# Reviewing a minibinder for a Bacteroides helicase-like domain

The surface this binder covers is a helical face, rich in arginine and lysine and flanked by loops. It belongs to a DNA2/NAM7 helicase-like C-terminal domain-containing protein from Bacteroides sp. CAG:633. Every structure and binding effect described here is computed, not measured.

Target sequence: MNLAEGLEDSEFADILVRRVAFLPSEPEPALQSSKVNHAEARIVARLAVAVYHQYDRTSGFCPLSTLGIITPYRSQIALIRKELAATGIPQLNDVLVDTVERFQGSERDVIIYSFCVNRASQLKFLANMTEENGVLIDRKLNVALTRARRQMFMTGVPQLLGQNPVYADLLDEIQGFL

Starting binder, 69 residues: MTDEEVLEEIREIVKDIPNVEIIPYKQEGETRYAVVAPDDAVEVVYTKDGLEIKGDGEEIKLDFLKRRR

A model of the two together, with the target as the first chain:
Amino acid sequence: MNLAEGLEDSEFADILVRRVAFLPSEPEPALQSSKVNHAEARIVARLAVAVYHQYDRTSGFCPLSTLGIITPYRSQIALIRKELAATGIPQLNDVLVDTVERFQGSERDVIIYSFCVNRASQLKFLANMTEENGVLIDRKLNVALTRARRQMFMTGVPQLLGQNPVYADLLDEIQGFL
Amino acid sequence: MTDEEVLEEIREIVKDIPNVEIIPYKQEGETRYAVVAPDDAVEVVYTKDGLEIKGDGEEIKLDFLKRRR
Repeated sequence: MNLAEGLEDSEFADILVRRVAFLPSEPEPALQSSKVNHAEARIVARLAVAVYHQYDRTSGFCPLSTLGIITPYRSQIALIRKELAATGIPQLNDVLVDTVERFQGSERDVIIYSFCVNRASQLKFLANMTEENGVLIDRKLNVALTRARRQMFMTGVPQLLGQNPVYADLLDEIQGFL
Repeated sequence: MTDEEVLEEIREIVKDIPNVEIIPYKQEGETRYAVVAPDDAVEVVYTKDGLEIKGDGEEIKLDFLKRRR
């Protein structure tokens, strides 16, 4: 499929032509749970609608193969489910929304990843940091990246993510592709 | 219990929590319930042991089951 095909009048036309993109969000207010991020849940749902229309207009949208959504917290999964239901597109209710561990062995054409980092202290949970052959790596991030057959779209708070060197490098690399 | 009976039980348990939405959905053959308040959200499932909040092993602000059971 040509990635530009089916994007007429799409809100995210400039994003959906990219193999990798990052959409900045805002941190959740301090009085709310650190395990939810409403800005990211809304971005995820809006992207999901755009991907649905792109595929529906071209090769067809299949909830079990076209789109997957990954986030680290079950509270954020619940919030994303609410936002997907609010779209009114029934096929989006069948898209897998889960943690990276539940996606091992599964692939999707498009992966949307919500980091859901509202506090710097959460970076330890997201980043399964280990050193292999003298290089710092994040095994959970690597698994998430390999789930996408065609495209990976991420949303998170860049000033928080950038405090982790692996995520800072990721954001720099993505800017090279924007 | 049927999916509707479970939904009604959750509604009764959270009836005094303001601005709560309950979104039933199916994943992997299992009906789950997204229980969403303005400041938190949880996934709930009905098991052989009753209603359970699916947790991450962390403290959950919206843990209405501890108040009832």

Three binder strands and their loops lie across the target's helical stretch from R74 to K82. They also reach the target's Q32 and S33 on one flank and L96, D98 and R102 on the other. Each variant is made from the current lead, initially the starting binder, and compared with it.

## A41->K

Binder A41, in the third strand, rests against target L79 and hydrogen-bonds to S75 through its backbone. Predicted binding after A41->K is worse than that of the current lead. The variant has no reliable placement, perhaps because lysine is too long for this close approach.

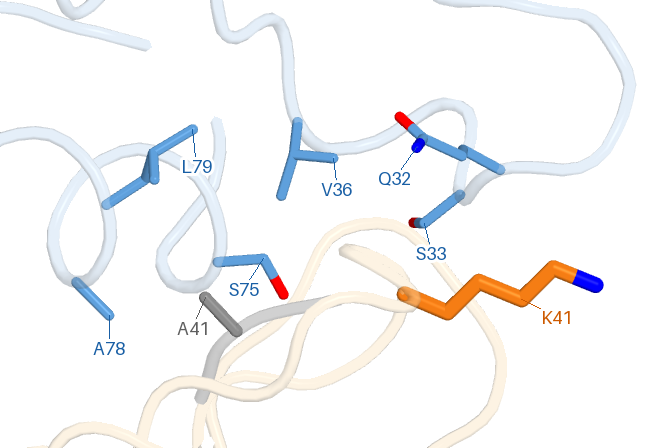
A41->K overlaid on the earlier pose near target S75, A78 and L79, with the old side chain gray, the new one orange and target residues blue. These views use one predicted model apiece and draw its polar contacts as dashes; the text follows the consensus of the predictions, so the two can differ.

## D56->L

Binder D56, in a loop, contacts target Y73 and R74 and hydrogen-bonds to the R74 backbone. From what the model says, D56->L likely diminishes binding. The binder shifts, and leucine only grazes R74. An acid may suit this basic neighborhood better, though the changed pose obscures the cause.

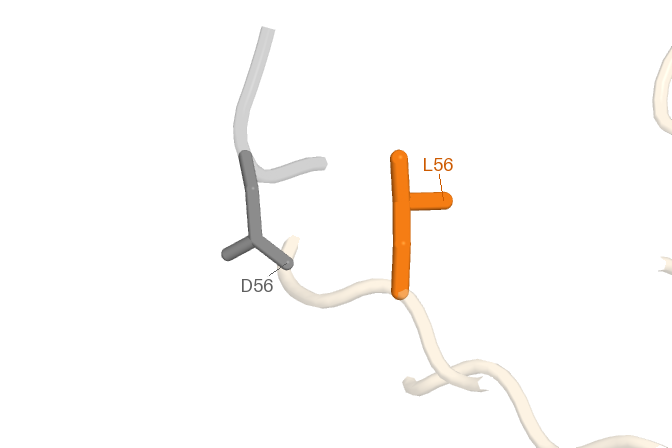
D56->L with the old binder overlaid on the new pose and no target residue near enough to draw.

## Q27->Y and G55->W

Binder Q27, in the first strand, hydrogen-bonds to target R81 and D98 and leans on L96, while G55, in a loop, skims R74. Together, these replacements are predicted to be detrimental to binding. No dependable pose emerges. Either lost hydrogen bonds or added bulk could be responsible.

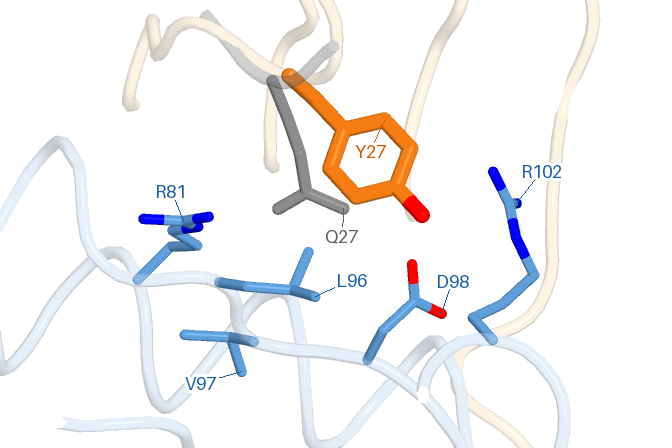
Q27->Y overlaid on the earlier pose near target R81, L96 and D98.

## V36->I and E59->T

Binder V36, in the second strand, sits against target K82, and loop residue E59 brushes K35. Predicted binding with both replacements falls below that of the current lead. The model cannot place the variant with confidence, and the contacts do not show which change matters.

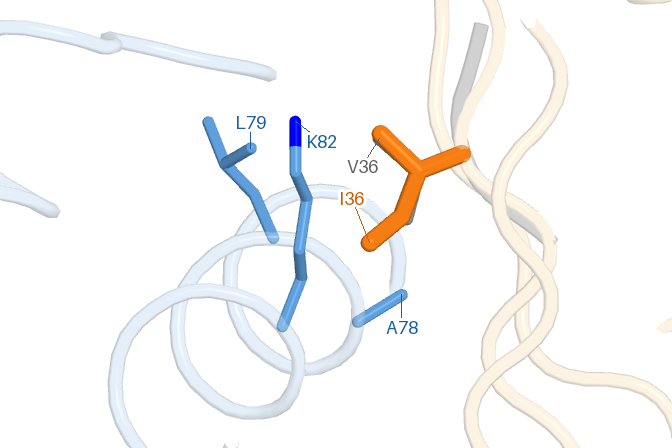
V36->I overlaid on the earlier pose near target A78, L79 and K82.

## E28->G

Binder E28, in a loop, forms a salt bridge with target R102 but also lies near the like-charged D98. The model suggests that E28->G weakens binding. Glycine makes no lasting contact, and binder D39 and D40 lose their hold on target S33. The salt bridge probably outweighs the repulsion, and glycine may also loosen the loop.

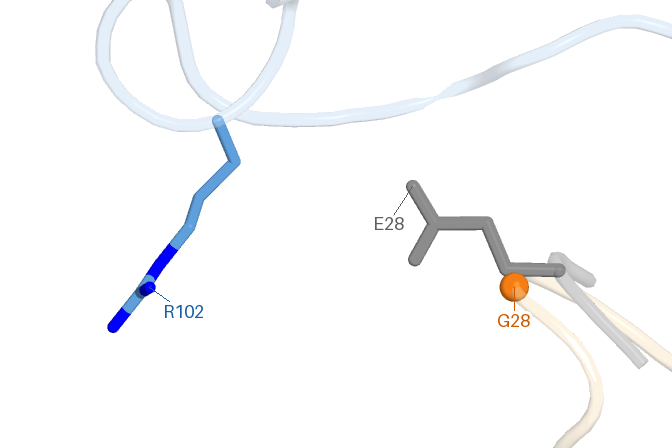
E28->G beside target R102.

## E21->T

Binder E21, in the first strand, lies against target K82 and forms a salt bridge with it. E21->T is predicted to be beneficial for binding and is carried forward. Threonine keeps the contact without the charge pairing, while binder I23 gains contact with target A85 and binder V36 with L79. A short, beta-branched residue favors strands and may let this one settle closer, which could be worth more than an exposed salt bridge.

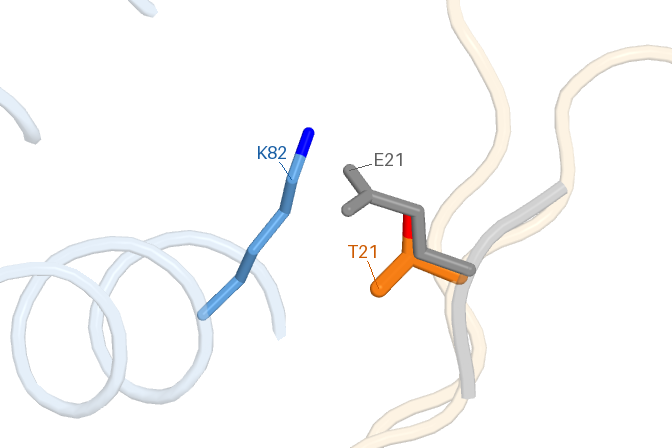
E21->T beside target K82.

## Y25->V

Binder Y25, in the first strand, lies against target R81. Predicted binding after Y25->V is far worse than that of the current lead. No reliable pose remains. Aromatic rings pair well with arginine, and valine probably cannot supply that broad surface.

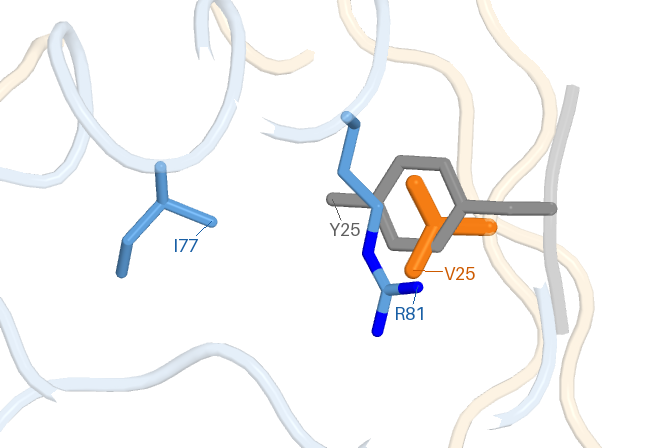
Y25->V overlaid on the earlier pose near target I77 and R81.

## K54->L

Binder K54, in a loop, only grazes target R74. According to the model, K54->L likely enhances binding, and it joins the lead. Leucine's contact with R74 is just as faint, so packing does not explain the gain. Removing a positive charge near the arginine may help.

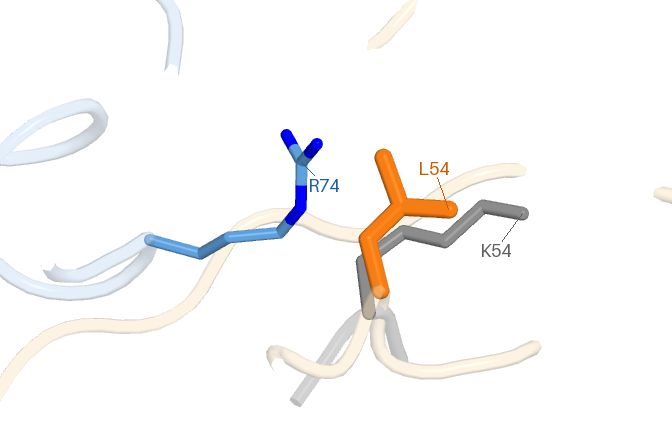
K54->L beside target R74.

## P38->L and D39->T

In the current lead, the backbone of binder P38 hydrogen-bonds to target H38. Its loop neighbor D39 contacts target Q32 and bonds backbone to backbone with S33. The pair of replacements is predicted to be highly detrimental, with no trustworthy pose. These backbone bonds probably depend on loop shape, which either change could disturb.

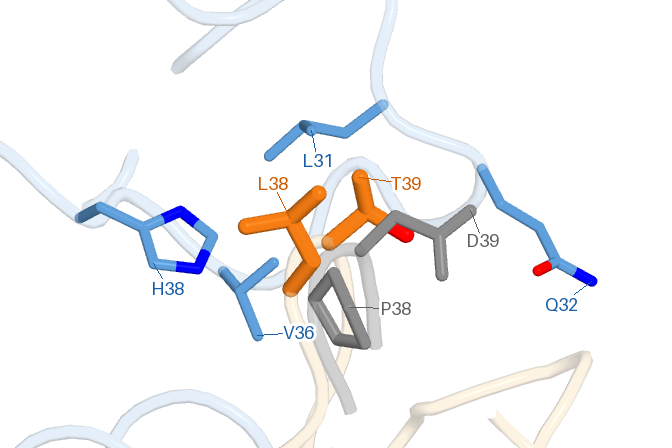
P38->L and D39->T overlaid on the earlier pose near target L31, Q32, V36 and H38.

## Y25->Q

Here the binder tyrosine lying against target R81 becomes a polar amide. Predicted binding is far worse than that of the current lead. Glutamine still touches R81 and hydrogen-bonds to it and to the target's N93 backbone, and binder R32 gains a salt bridge with D98. However, binder D39 and D40 let go of target S33. New polar bonds apparently cannot replace the ring, which may help seat the whole binder.

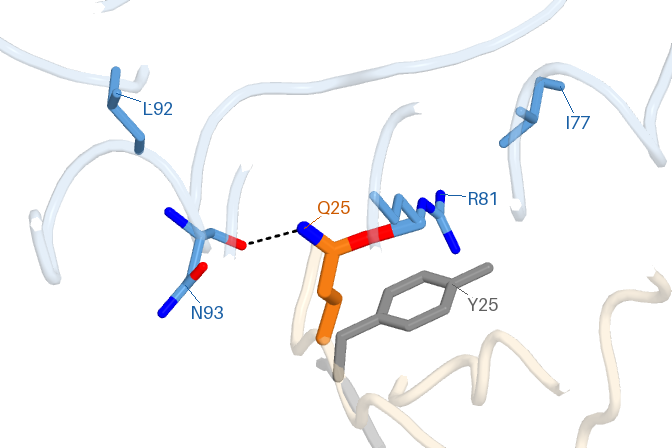
Y25->Q near target I77, R81, L92 and N93.

## D56->E and R68->L

Binder D56 now contacts target R74 and forms a salt bridge with it, while R68, in the binder's second helix, has no persistent target contact. The model indicates that the two replacements together likely enhance binding, and both are kept. Neither new residue touches the target consistently, so the contacts do not explain the gain. The pair retains the acid at 56 and removes a positive charge, which may suit a basic surface, but neither change can be credited alone.

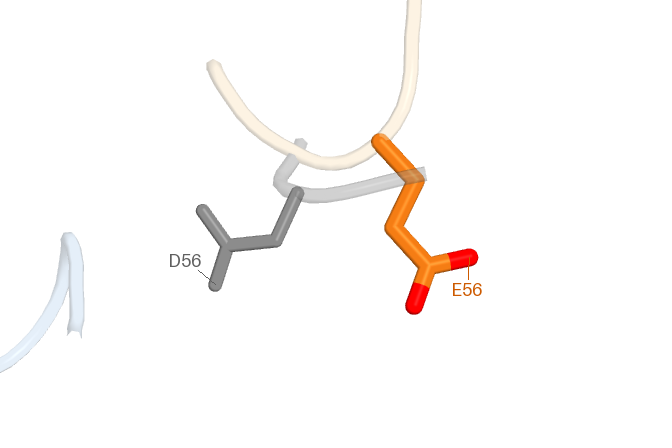
D56->E with the old binder overlaid on the new pose and no target residue near enough to draw.

## Q27->H

Binder Q27 still links target R81 and D98 while resting on L96. Q27->H is predicted to be detrimental to binding. Histidine only brushes L96 and D98, and binder E28 no longer lies near D98. The ring probably lacks the reach and geometry that let glutamine's amide accept a hydrogen bond from arginine while donating to aspartate.

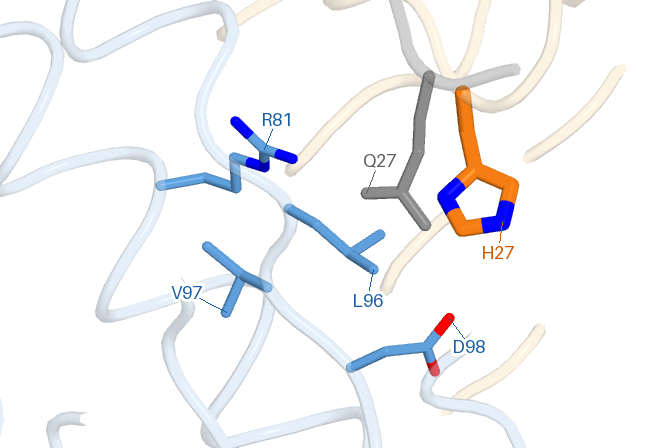
Q27->H near target R81, L96 and D98.

## E43->Y

Binder E43, in the third strand, forms a salt bridge with target R74 and lies against I77 and A78. Predicted binding after E43->Y is far worse than that of the current lead. The model finds no convincing placement. Tyrosine gives up the charge pairing and may crowd the helix.

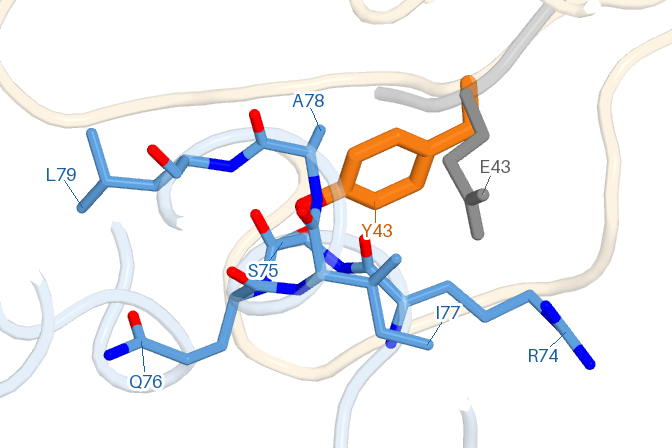
E43->Y overlaid on the earlier pose near target R74, I77 and A78.

## Q27->K

This replacement puts a positive charge where the binder's glutamine bridges target R81 and D98. From what the model says, it likely diminishes binding sharply. Lysine forms a salt bridge with D98 but loses the R81 and L96 contacts and comes near the like-charged R102. Binder E28 again ends up away from D98. Satisfying the aspartate alone seems a poor trade with arginines so close.

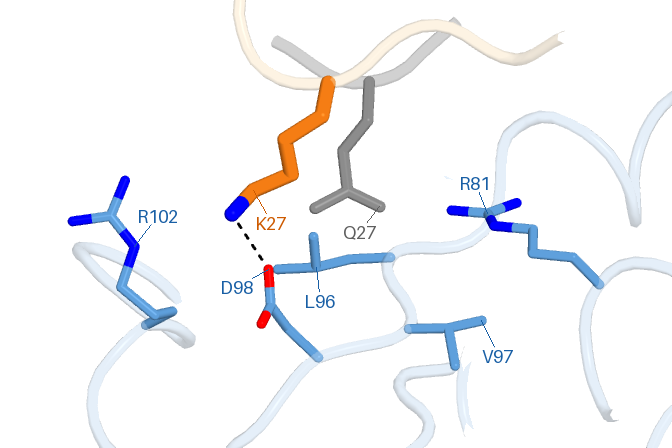
Q27->K near target R81, L96, D98 and R102.

## E28->Y and A41->Q

Binder E28 pairs with target R102 near D98, and A41 now nestles against S75, still bonded to it through the backbone. Together, the replacements are predicted to be very detrimental, leaving no reliable pose. A lost salt bridge and crowding at 41 both fit the earlier single replacements, but their shares cannot be separated.

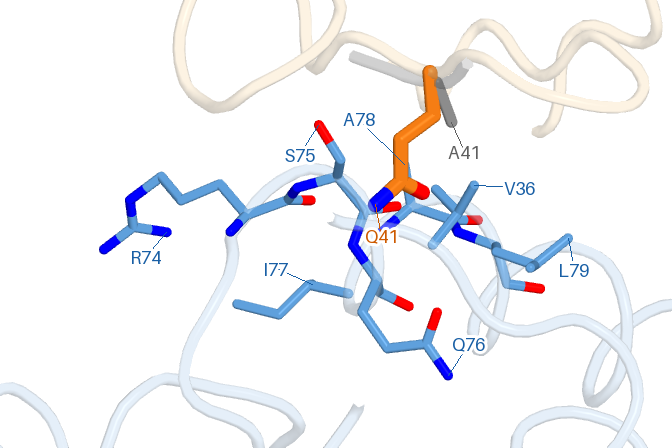
A41->Q overlaid on the earlier pose near target S75, A78 and L79.

## A41->F

The binder alanine against target S75 becomes a hydrophobic ring. Predicted binding is far worse than that of the current lead, and placement is again uncertain. Charged, polar and aromatic replacements here all accompany losses, which points to size as the likely problem.

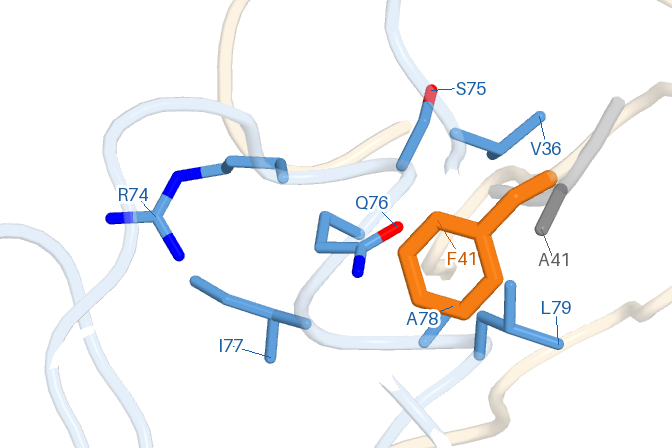
A41->F overlaid on the earlier pose near target V36, S75, A78 and L79.

## D40->F and L54->P

Binder D40, in the third strand, rests on target S33 and hydrogen-bonds to S33 and S75, while L54 skims R74. The model suggests that the pair greatly diminishes binding. Phenylalanine makes no lasting contact, and proline still only grazes R74. Binder D39 loses its backbone bond to S33, A41 its packing against S75, and E28 its proximity to D98. Losing the aspartate's hydrogen bonds is a plausible cause, though proline could also distort its loop.

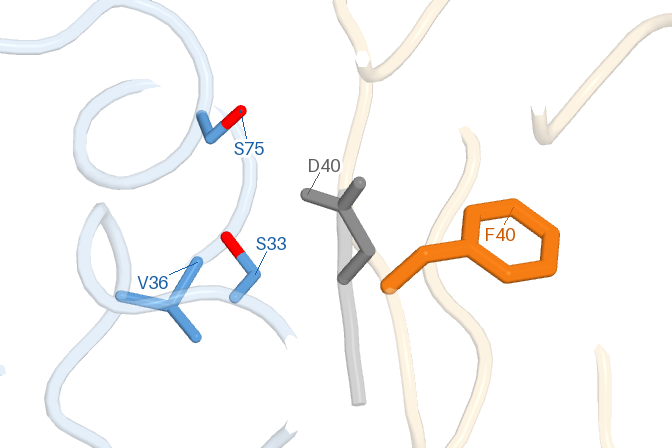
D40->F near target S33, V36 and S75.

## Y25->L and Q27->E

Binder Y25 and Q27 both engage target R81, with Q27 also reaching L96 and D98. These replacements are predicted to be strongly detrimental, and no dependable pose emerges. Leucine lacks the ring, and glutamate would bring a negative charge toward D98, so either could contribute.

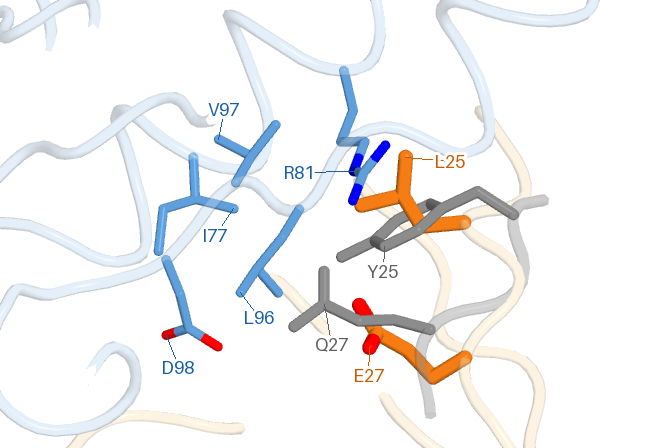
Y25->L and Q27->E overlaid on the earlier pose near target R81, L96 and D98.

## What this target wants from a binder

The best design carries E21->T, K54->L, D56->E and R68->L. It is predicted to bind far better than the starting binder, with a confidently modelled interface.

Final sequence: MTDEEVLEEIREIVKDIPNVTIIPYKQEGETRYAVVAPDDAVEVVYTKDGLEILGEGEEIKLDFLKRLR

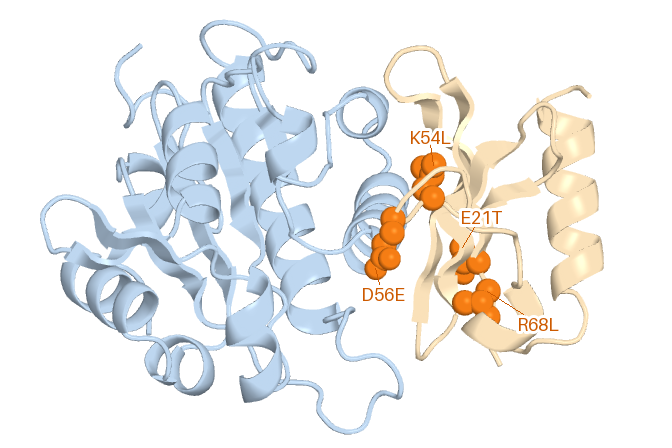
The final complex, with the target pale blue, the binder pale orange and side chains that differ from the start as orange spheres.

The predictions favor an aromatic ring at binder position 25 against target R81, and a neutral amide at 27 between R81 and D98. They favor acids at binder 28 and 43, paired with target R102 and R74, and a very small residue at 41 against S75. Binder P38, D39 and D40 appear worth preserving for their hydrogen bonds to target H38, S33 and S75, although they are only tested in paired replacements.

Along the helix, the model prefers threonine to glutamate at binder 21. Beside it, the compact hydrophobic residues I23, A34 and V36 cover target A78, L79, K82 and A85. At the margins, it favors leucine over lysine at binder 54, and E56 with L68 as a pair, possibly because the binder then carries less positive charge.

The changes to avoid, on these predictions, are bulk at binder 41, a ring at 43, a positive charge at 27, loss of the ring at 25, and anything that loosens the hold on target S33. A new hydrogen bond or salt bridge does not by itself signal better predicted binding, especially when it displaces these contacts.